The target is a GIY-YIG nuclease family protein from Bacteroidota, and the sequence used here may represent a single domain of it.

Target sequence: MEYKVYILWSALLEKYYVGSTQNLEDRFYRHNAGHEKFTSTGKPWVLVWNAVFRTRAEAVQLENKIKKRGIRRYLQDNGISFGK

The binder is a nanobody of 125 residues. Both chains are numbered sequentially, so its positions do not follow a standard antibody scheme.

Starting nanobody sequence: QVQLQESGGGLVQAGGSLRLSCAASGRTDSIYQMGWFRKAPGKEREFVAAIISSDGSTYYADSVKGRFAFSRDNAKNTVYLQMNSLKPEDTAVYYCVAYATVTLTPRQSPTERYWGQGTQVTVSS

This is the structural model for those sequences.
């Protein structure tokens, strides 16, 4: 069983979003289909980055760390330059 | 690695139409979304339209909705932007973009973003 932390970007809103899931393909589809409340206005989303973990606790821990650090800054820390 | 080649730009009178093309080559099977951006003098590059590779769903900036139509030819990895009812404010360099999944490590799969060289669209009044 794999748990993924993922970061999305919306060119329309110029905003990032971070989440975690057991099924990234399904979750990414739902974000772009407008089935997720917090991201429906930013369609379409680009999947900027993801990472895989063995446990939900590890995934949630990283998700929270990214939120506290700031998503853009976290990406820069990891050598990823994306978006504006 | 992905390469993009735009074509179809030109000079057109207001109210006219143009059709932009963008041909993708290279590792195109990893592309999951394509789009168009534009840059007008004195403005930042802005989103115009996107198409999702898996189901062909299209999305548009409010300024072009109802006038522009984004489509694709799956057999050739070519996408098209049909631009109708063109206005002087549509004047810009139009850039094709592709988003592809890249495996950095066994655990991490970031997206790489590829840009075309751009094609000029000029709409005269």

The site on the target centres on a stretch of strand running from Val46 to Phe53. Around it lie a helical surface bearing Phe28, Tyr29 and Asn32, and loops that contribute Ala11, Leu12, Lys43, Pro44, Trp45 and the C-terminal residues from Ile80 to Lys84. All structures and outcomes below are computed by a structural model and, although plausible, have not been verified by experiment. Each candidate is compared with the template, the best design up to that point, which is initially the starting nanobody.

## Candidate 1: Gln33Tyr

Gln33Tyr, in CDR1, is predicted to be harmful. In the template, Gln33 rests against the target's Pro44 and donates or accepts a hydrogen bond at the backbone of Trp45. With tyrosine in its place, the model cannot position the nanobody reliably, so no new contacts can be described. A rigid aromatic ring may be too large for a space that a slim, flexible amide fills comfortably.

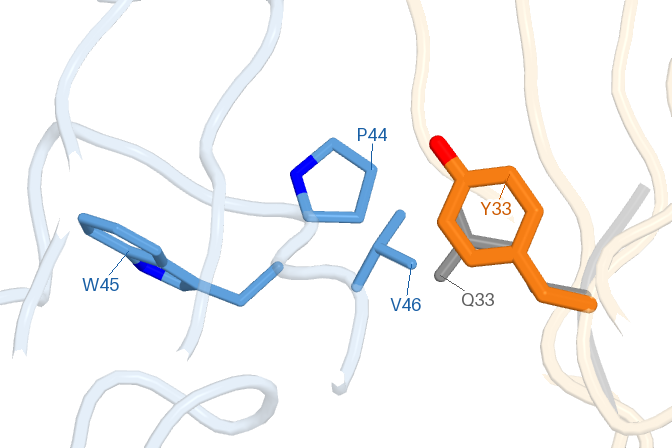
Gln33Tyr beside the target's Pro44, Trp45 and Val46, with the old side chain in gray, the new one in orange and target residues in blue. In every panel, a dashed line is a polar contact in that particular model; the text goes by what most predictions agree on, which may be fewer bonds.

## Candidate 2: Asp55Gly

The CDR2 mutation Asp55Gly is predicted to be harmless, though it brings no benefit. Asp55 only grazes the target's Tyr29, and glycine has no consistent contact with the target. Elsewhere, the binder's Gln108 gains a hydrogen bond to the target's Trp49. Position 55 seems to lie at the rim of the interface, where losing a side chain costs little. The template keeps aspartate.

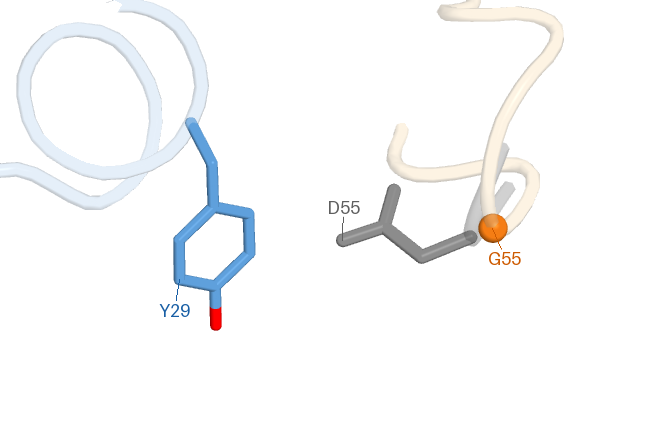
Asp55Gly shown with the target's Tyr29.

## Candidate 3: Arg113Val

For Arg113Val, in CDR3, the predicted effect is very harmful. The long arginine side chain lies against the target's Phe82, whereas the valine variant yields no dependable arrangement of the complex. Valine is short and branched, and it probably cannot replace the extended surface that arginine offers to the target's C-terminal loop.

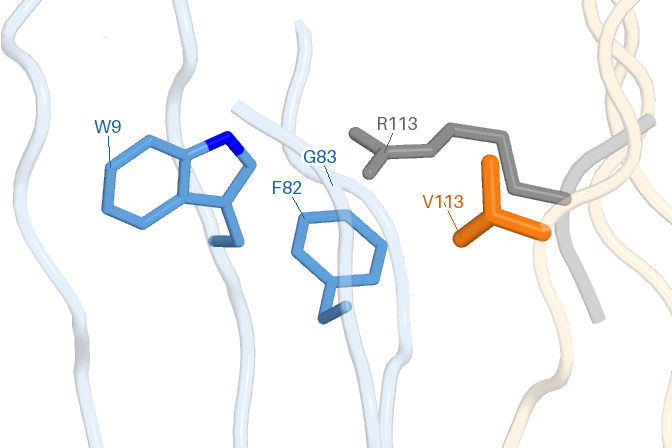
Arg113Val shown with the target's Trp9, Phe82 and Gly83.

## Candidate 4: Thr111Asn

Thr111Asn, also in CDR3, is predicted to do harm. Thr111 hydrogen-bonds to the backbone of the target's Leu47, pairs its own backbone with that of Val48, and touches the side chains of Val48 and Phe82. In the variant, the nanobody docks differently and Asn111 merely brushes the target's Asn50 and Val52. Asparagine is polar too, but it lacks the branched shape that suits threonine to an extended strand, and its polar atoms sit farther out. Either difference could unsettle the pairing.

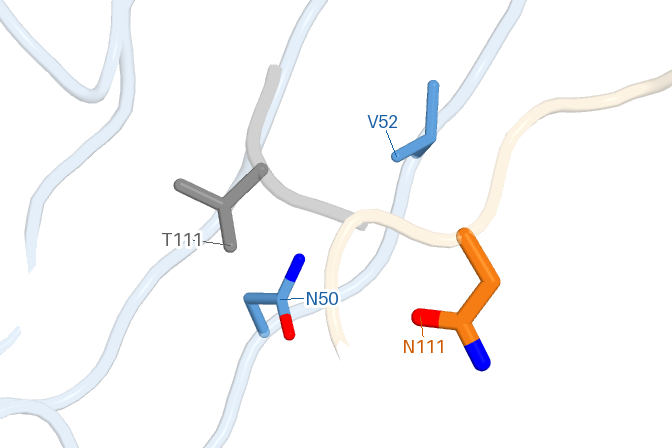
Thr111Asn, with the old binder laid onto the new pose, near the target's Asn50 and Val52.

## Candidate 5: Tyr32Gln

The model predicts that Tyr32Gln, in CDR1, is helpful. Tyr32 leans on the target's Phe28 and hydrogen-bonds to the backbone of Leu47. Glutamine retains that bond but nestles against Leu47 itself instead of Phe28.

The surrounding contacts shift as well. The binder's Tyr59 settles against the target's Asn32, and its Gln108 against Trp49. Meanwhile, its Gln33 and Ala50 lose their close fit with the target's Pro44, and its Thr111 parts from Phe82. With gains and losses so mixed, the cause is uncertain, but a narrower side chain may let the nanobody seat itself better along the strand. This candidate becomes the template.

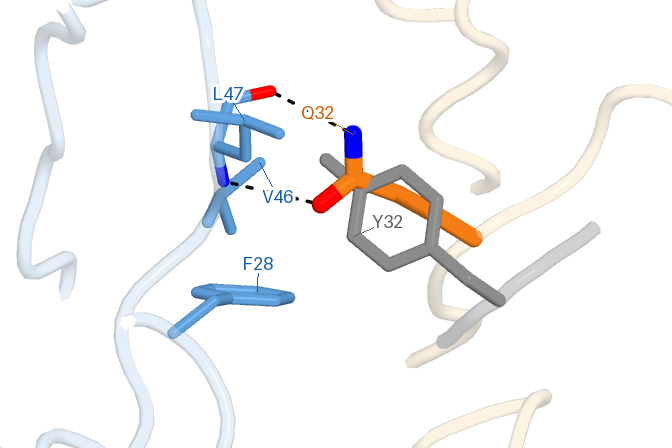
Tyr32Gln shown with the target's Phe28, Val46 and Leu47.

## Candidate 6: Ile52Gln

Ile52Gln, in CDR2, is predicted to be helpful. Isoleucine makes only glancing contact with the target's Asn32 and Pro44, while glutamine extends to the ring of Phe28. The binder's Gln33 also recovers its contact with the target's Pro44. Although glutamine is polar, its methylene groups and flat amide can lie well against an aromatic ring, and its extra reach plausibly covers the surface that the binder's Tyr32 vacated. The template now carries Tyr32Gln+Ile52Gln.

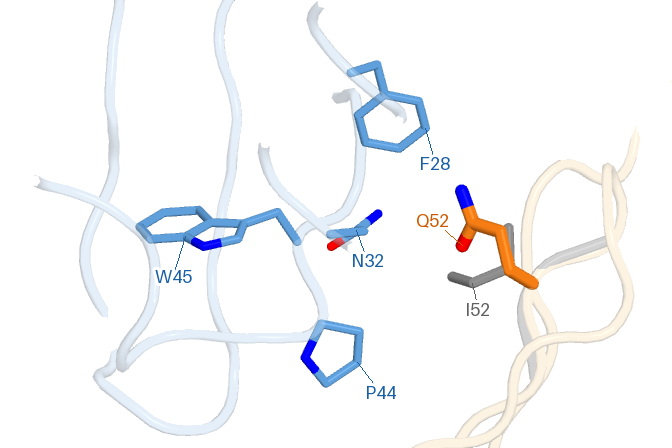
Ile52Gln shown with the target's Phe28, Asn32, Pro44 and Trp45.

## Candidate 7: Thr111Val

Thr111Val, in CDR3, is very harmful according to the prediction. Valine keeps both the backbone pairing and the side-chain contact with the target's Val48, but having a methyl in place of the hydroxyl, it loses the hydrogen bond to the backbone of Leu47. Farther along CDR3, Arg107 and Ser109 lose their backbone bonds to the target's Val52 and Asn50, and in CDR2, Gln52 leaves the target's Phe28.

New contacts, from the binder's Gln32, Phe47 and Arg113 to the target's Phe28, Leu12 and Phe82 respectively, do not compensate. Since valine and threonine are nearly identical in shape, the hydroxyl appears to help hold CDR3 against the strand. The asparagine variant suggests that this polar group must also be precisely placed.

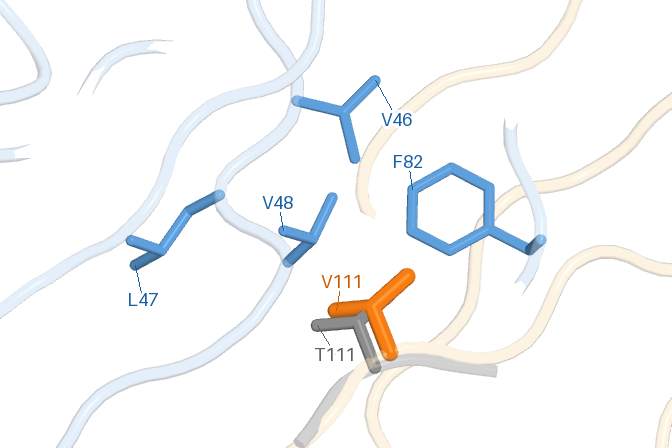
Thr111Val shown with the target's Val46, Leu47, Val48 and Phe82.

## Candidate 8: Arg113Tyr

The prediction for Arg113Tyr, in CDR3, is that it is very harmful. In the current template, Arg113 contacts the target's Phe82 and hydrogen-bonds to the backbone of Lys84. Tyrosine lies against Phe82 and Gly83 but does not make that bond. The binder's Glu44 also moves away from the like-charged Glu14 of the target, a relief that evidently counts for little here. With both valine and tyrosine faring badly, nonpolar contact alone seems insufficient, and arginine's flexible length and charged tip are probably what suit this end of the target.

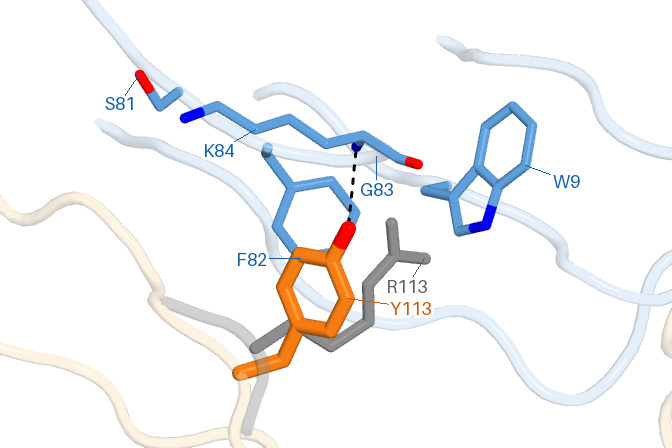
Arg113Tyr shown with the target's Trp9 and the segment from Ser81 to Lys84.

## Candidate 9: Gln33Tyr

On the template bearing Tyr32Gln+Ile52Gln, Gln33Tyr is predicted to be very harmful. This time the contacts can be examined. Tyrosine preserves glutamine's contact with the target's Pro44 and its bond to the Trp45 backbone, and it adds a hydrogen bond to Asn32 and contacts with Trp45 and Val46. The binder's Phe47 reaches the target's Leu12, and its Glu44 draws away from Glu14.

However, the binder's Gln52 loses the target's Phe28, and its Tyr59 loses the bond to the Asn32 backbone. The ring seems to win its own contacts by displacing CDR2 from the helix, in keeping with the earlier suggestion that it is too bulky.

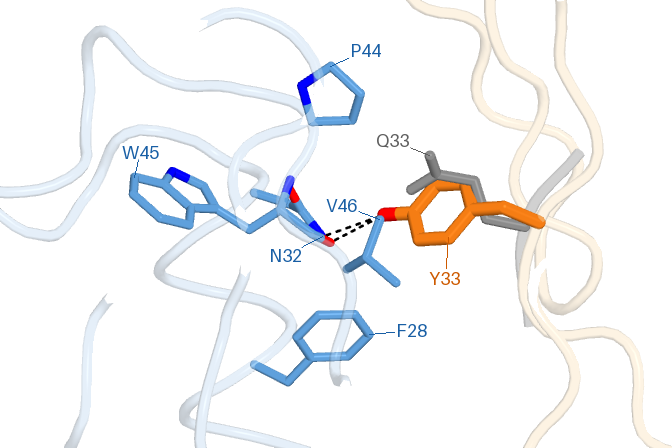
Gln33Tyr shown with the target's Phe28, Asn32, Pro44, Trp45 and Val46.

## Candidate 10: Tyr59Arg

Tyr59Arg, in CDR2, is predicted to be harmful. Tyr59 lies across the target's Lys43 and Pro44 and hydrogen-bonds to the backbone of Asn32. Arginine stays on Pro44 but abandons Asn32, touching Leu12 and bonding to the backbones of Thr41 and Lys43.

The binder's Gln33 is rearranged too, exchanging its bond to the target's Trp45 backbone for one to Pro44, and its close contact with Pro44 for one with Val46. The binder's Phe47 gains the target's Leu12, and the proximity of Glu44 to Glu14 disappears. The new hydrogen bonds apparently do not make up for a flat ring spanning the helix and the loop.

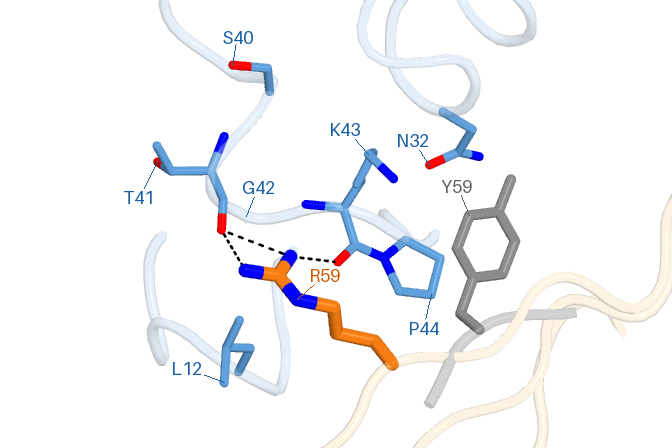
Tyr59Arg shown with the target's Leu12, Asn32 and the segment from Ser40 to Pro44.

## Candidate 11: Tyr59Asn

At the same position, Tyr59Asn is expected to be very harmful. Asparagine still touches the target's Lys43 and Pro44, but tyrosine's bond to the Asn32 backbone is gone. The binder's Ala50 closes in on the target's Pro44, while its Gln52 comes off Phe28. A likely reading is that the small side chain cannot reach the helix, allowing CDR2 to shift toward the loop.

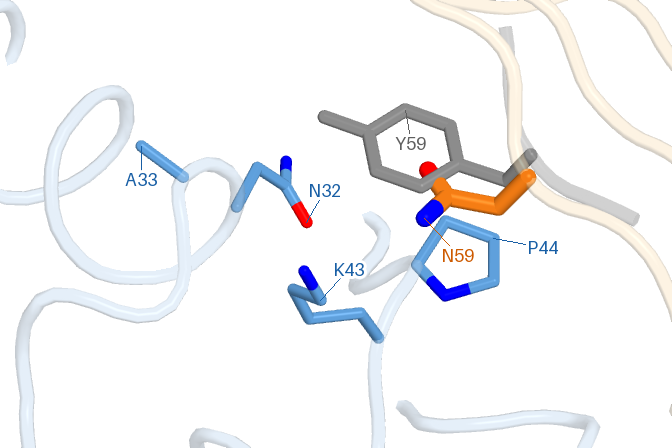
Tyr59Asn shown with the target's Asn32, Ala33, Lys43 and Pro44.

## Candidate 12: Pro110Val

Pro110Val, in CDR3, is predicted to be helpful. Proline contacts only the target's Ile80, whereas valine fits against both Ile80 and Trp49. The binder's Arg107 additionally comes to rest on the target's Val52. Position 110 lies between Ser109 and Thr111, which both pair with the target's backbone. Valine favors the extended conformation that such pairing requires and presents a hydrophobic side chain to a hydrophobic patch, and both properties may contribute. The template becomes Tyr32Gln+Ile52Gln+Pro110Val.

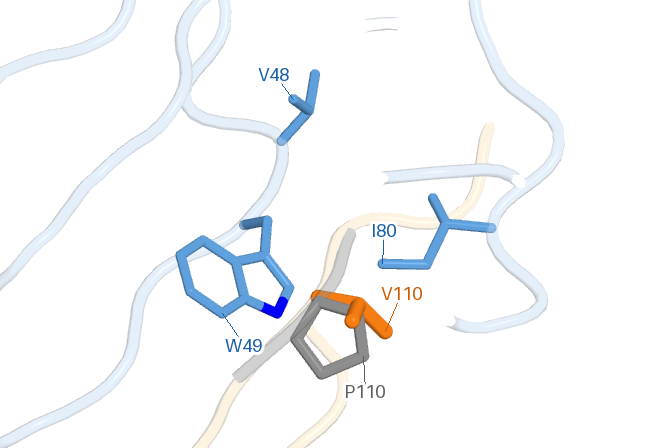
Pro110Val shown with the target's Val48, Trp49 and Ile80.

## Candidate 13: Tyr59Met

A very harmful effect is predicted for Tyr59Met, in CDR2. Tyr59 in this template both touches the target's Asn32 and bonds to its backbone, besides covering Lys43 and Pro44. Methionine keeps only the latter two partners. As in the asparagine variant, the binder's Ala50 approaches the target's Pro44 and its Gln52 loses Phe28. A flexible hydrophobic chain therefore seems unable to brace CDR2 as the ring does.

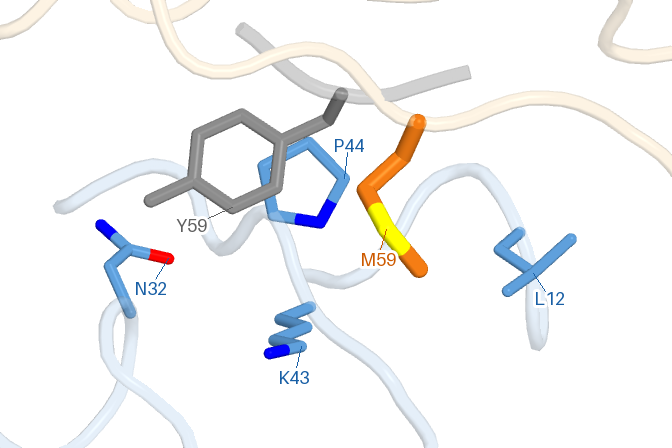
Tyr59Met shown with the target's Leu12, Asn32, Lys43 and Pro44.

## Candidate 14: Tyr99Val

Tyr99Val, near the start of CDR3, is predicted to be very harmful. Tyrosine spans the target's Val46 and Phe82, but valine reaches only Val46. The binder's Thr111 also loses its hydrogen bond to the target's Leu47 backbone, and a new contact between its Gln32 and the target's Phe28 does not offset this. The large ring probably both covers Phe82 and supports the neighboring stretch of CDR3.

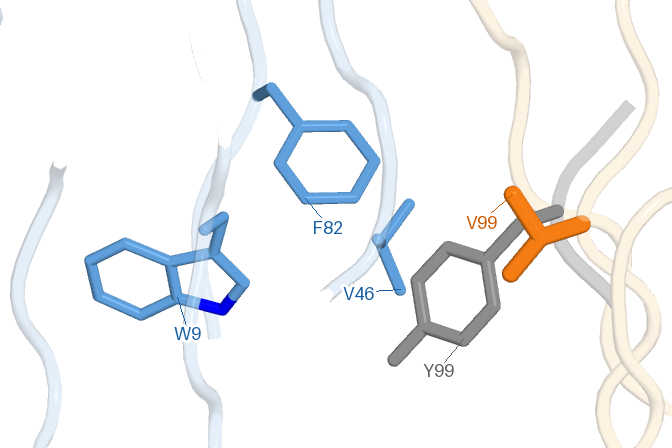
Tyr99Val shown with the target's Trp9, Val46 and Phe82.

## Candidate 15: Tyr59Phe

Tyr59Phe, in CDR2, is predicted to be harmless, performing about as well as the template. Phenylalanine cannot hydrogen-bond to the backbone of the target's Asn32, yet it preserves the contacts with Asn32, Lys43 and Pro44, and nothing changes elsewhere. This comparison isolates the hydroxyl and indicates that it is dispensable. The setbacks with arginine, asparagine and methionine are thus better attributed to loss of the aromatic ring. With no gain predicted, tyrosine stays.

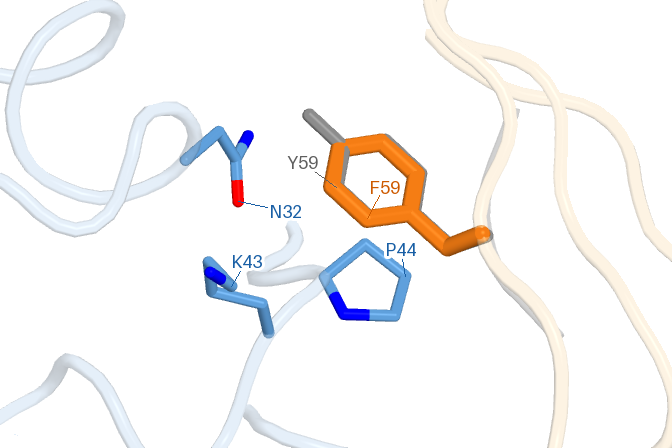
Tyr59Phe shown with the target's Asn32, Lys43 and Pro44.

## Candidate 16: Asp55Glu

The predicted effect of Asp55Glu, in CDR2, is neutral. The extra methylene turns aspartate's marginal contact with the target's Tyr29 into a fuller one, without an overall advantage. Together with the glycine variant, this suggests that the contact with Tyr29 contributes little. The mutation is not carried forward.

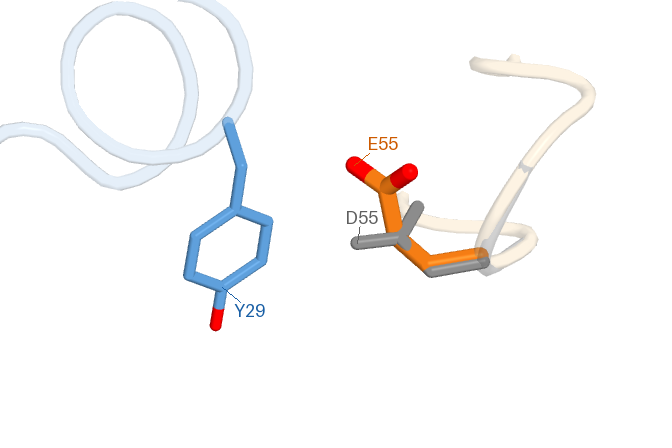
Asp55Glu shown with the target's Tyr29.

## Candidate 17: Ser109Phe

Ser109Phe, in CDR3, is predicted to be harmful. Serine takes part through its backbone, which pairs with that of the target's Asn50. Phenylalanine still bonds to Asn50 through its backbone and spreads over the target's strand from Leu47 to Asn50. The binder's Gln33 and Ala50 gain contacts with the target's Val46 and Pro44, and the backbone of its Arg107 bonds to Asn50.

Against this, the binder's Phe47, Gln52 and Tyr59 lose their close contacts with the target's Pro44, Phe28 and Asn32 respectively. The added bulk may tilt the nanobody, improving the local fit at the expense of the other side of the interface. The template keeps serine.

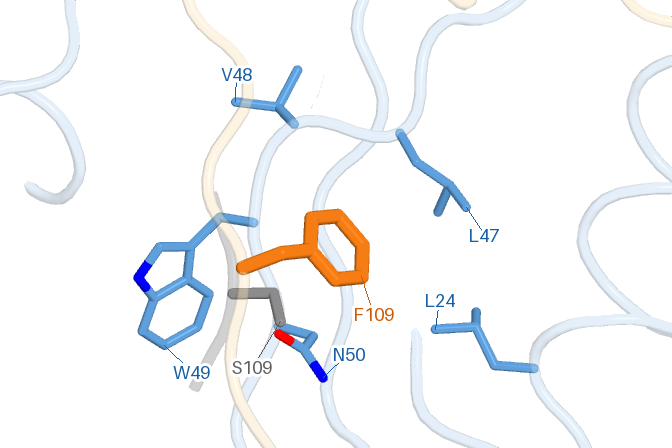
Ser109Phe shown with the target's Leu24 and the segment from Leu47 to Asn50.

## The resulting design

The best design is Tyr32Gln+Ile52Gln+Pro110Val. It is predicted to be far better than the starting nanobody, and its interface is modelled with confidence.

Final nanobody sequence: QVQLQESGGGLVQAGGSLRLSCAASGRTDSIQQMGWFRKAPGKEREFVAAIQSSDGSTYYADSVKGRFAFSRDNAKNTVYLQMNSLKPEDTAVYYCVAYATVTLTPRQSVTERYWGQGTQVTVSS

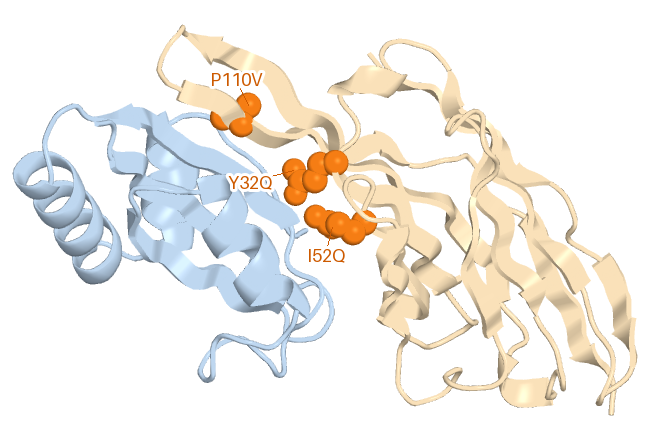
The whole final complex, with the target in pale blue, the binder in pale orange and the side chains that differ from the start as orange spheres.

## What the target asks of a binder

The predictions favor an extended CDR3 whose residues 107, 109 and 111 pair with the backbone of the target's Val52, Asn50 and Val48. Within this stretch, they prefer a small residue at 109, a branched hydrophobic residue at 110 facing the target's Trp49 and Ile80, and threonine at 111, with its hydroxyl bonded to the Leu47 backbone. Around the target's Phe82, they favor a large ring at binder position 99 and arginine at 113.

On the other side of the interface, the model prefers slender glutamines at binder positions 32, 33 and 52, meeting the target's Leu47, Pro44 and Phe28 respectively. Position 59 calls for an aromatic ring, either tyrosine or phenylalanine, across the target's Asn32, Lys43 and Pro44. The framework residues Phe37 and Phe47 contact the target's Ala11 but remain untested, while position 55 tolerates both shortening and lengthening.

The predictions argue against bulky rings at 33 and 109, loss of the ring at 59 or 99, and replacement of Thr111 or Arg113. More generally, added contacts at one position tend not to pay when they pull CDR2 off the target's helix or loosen the pairing of CDR3 with its strand.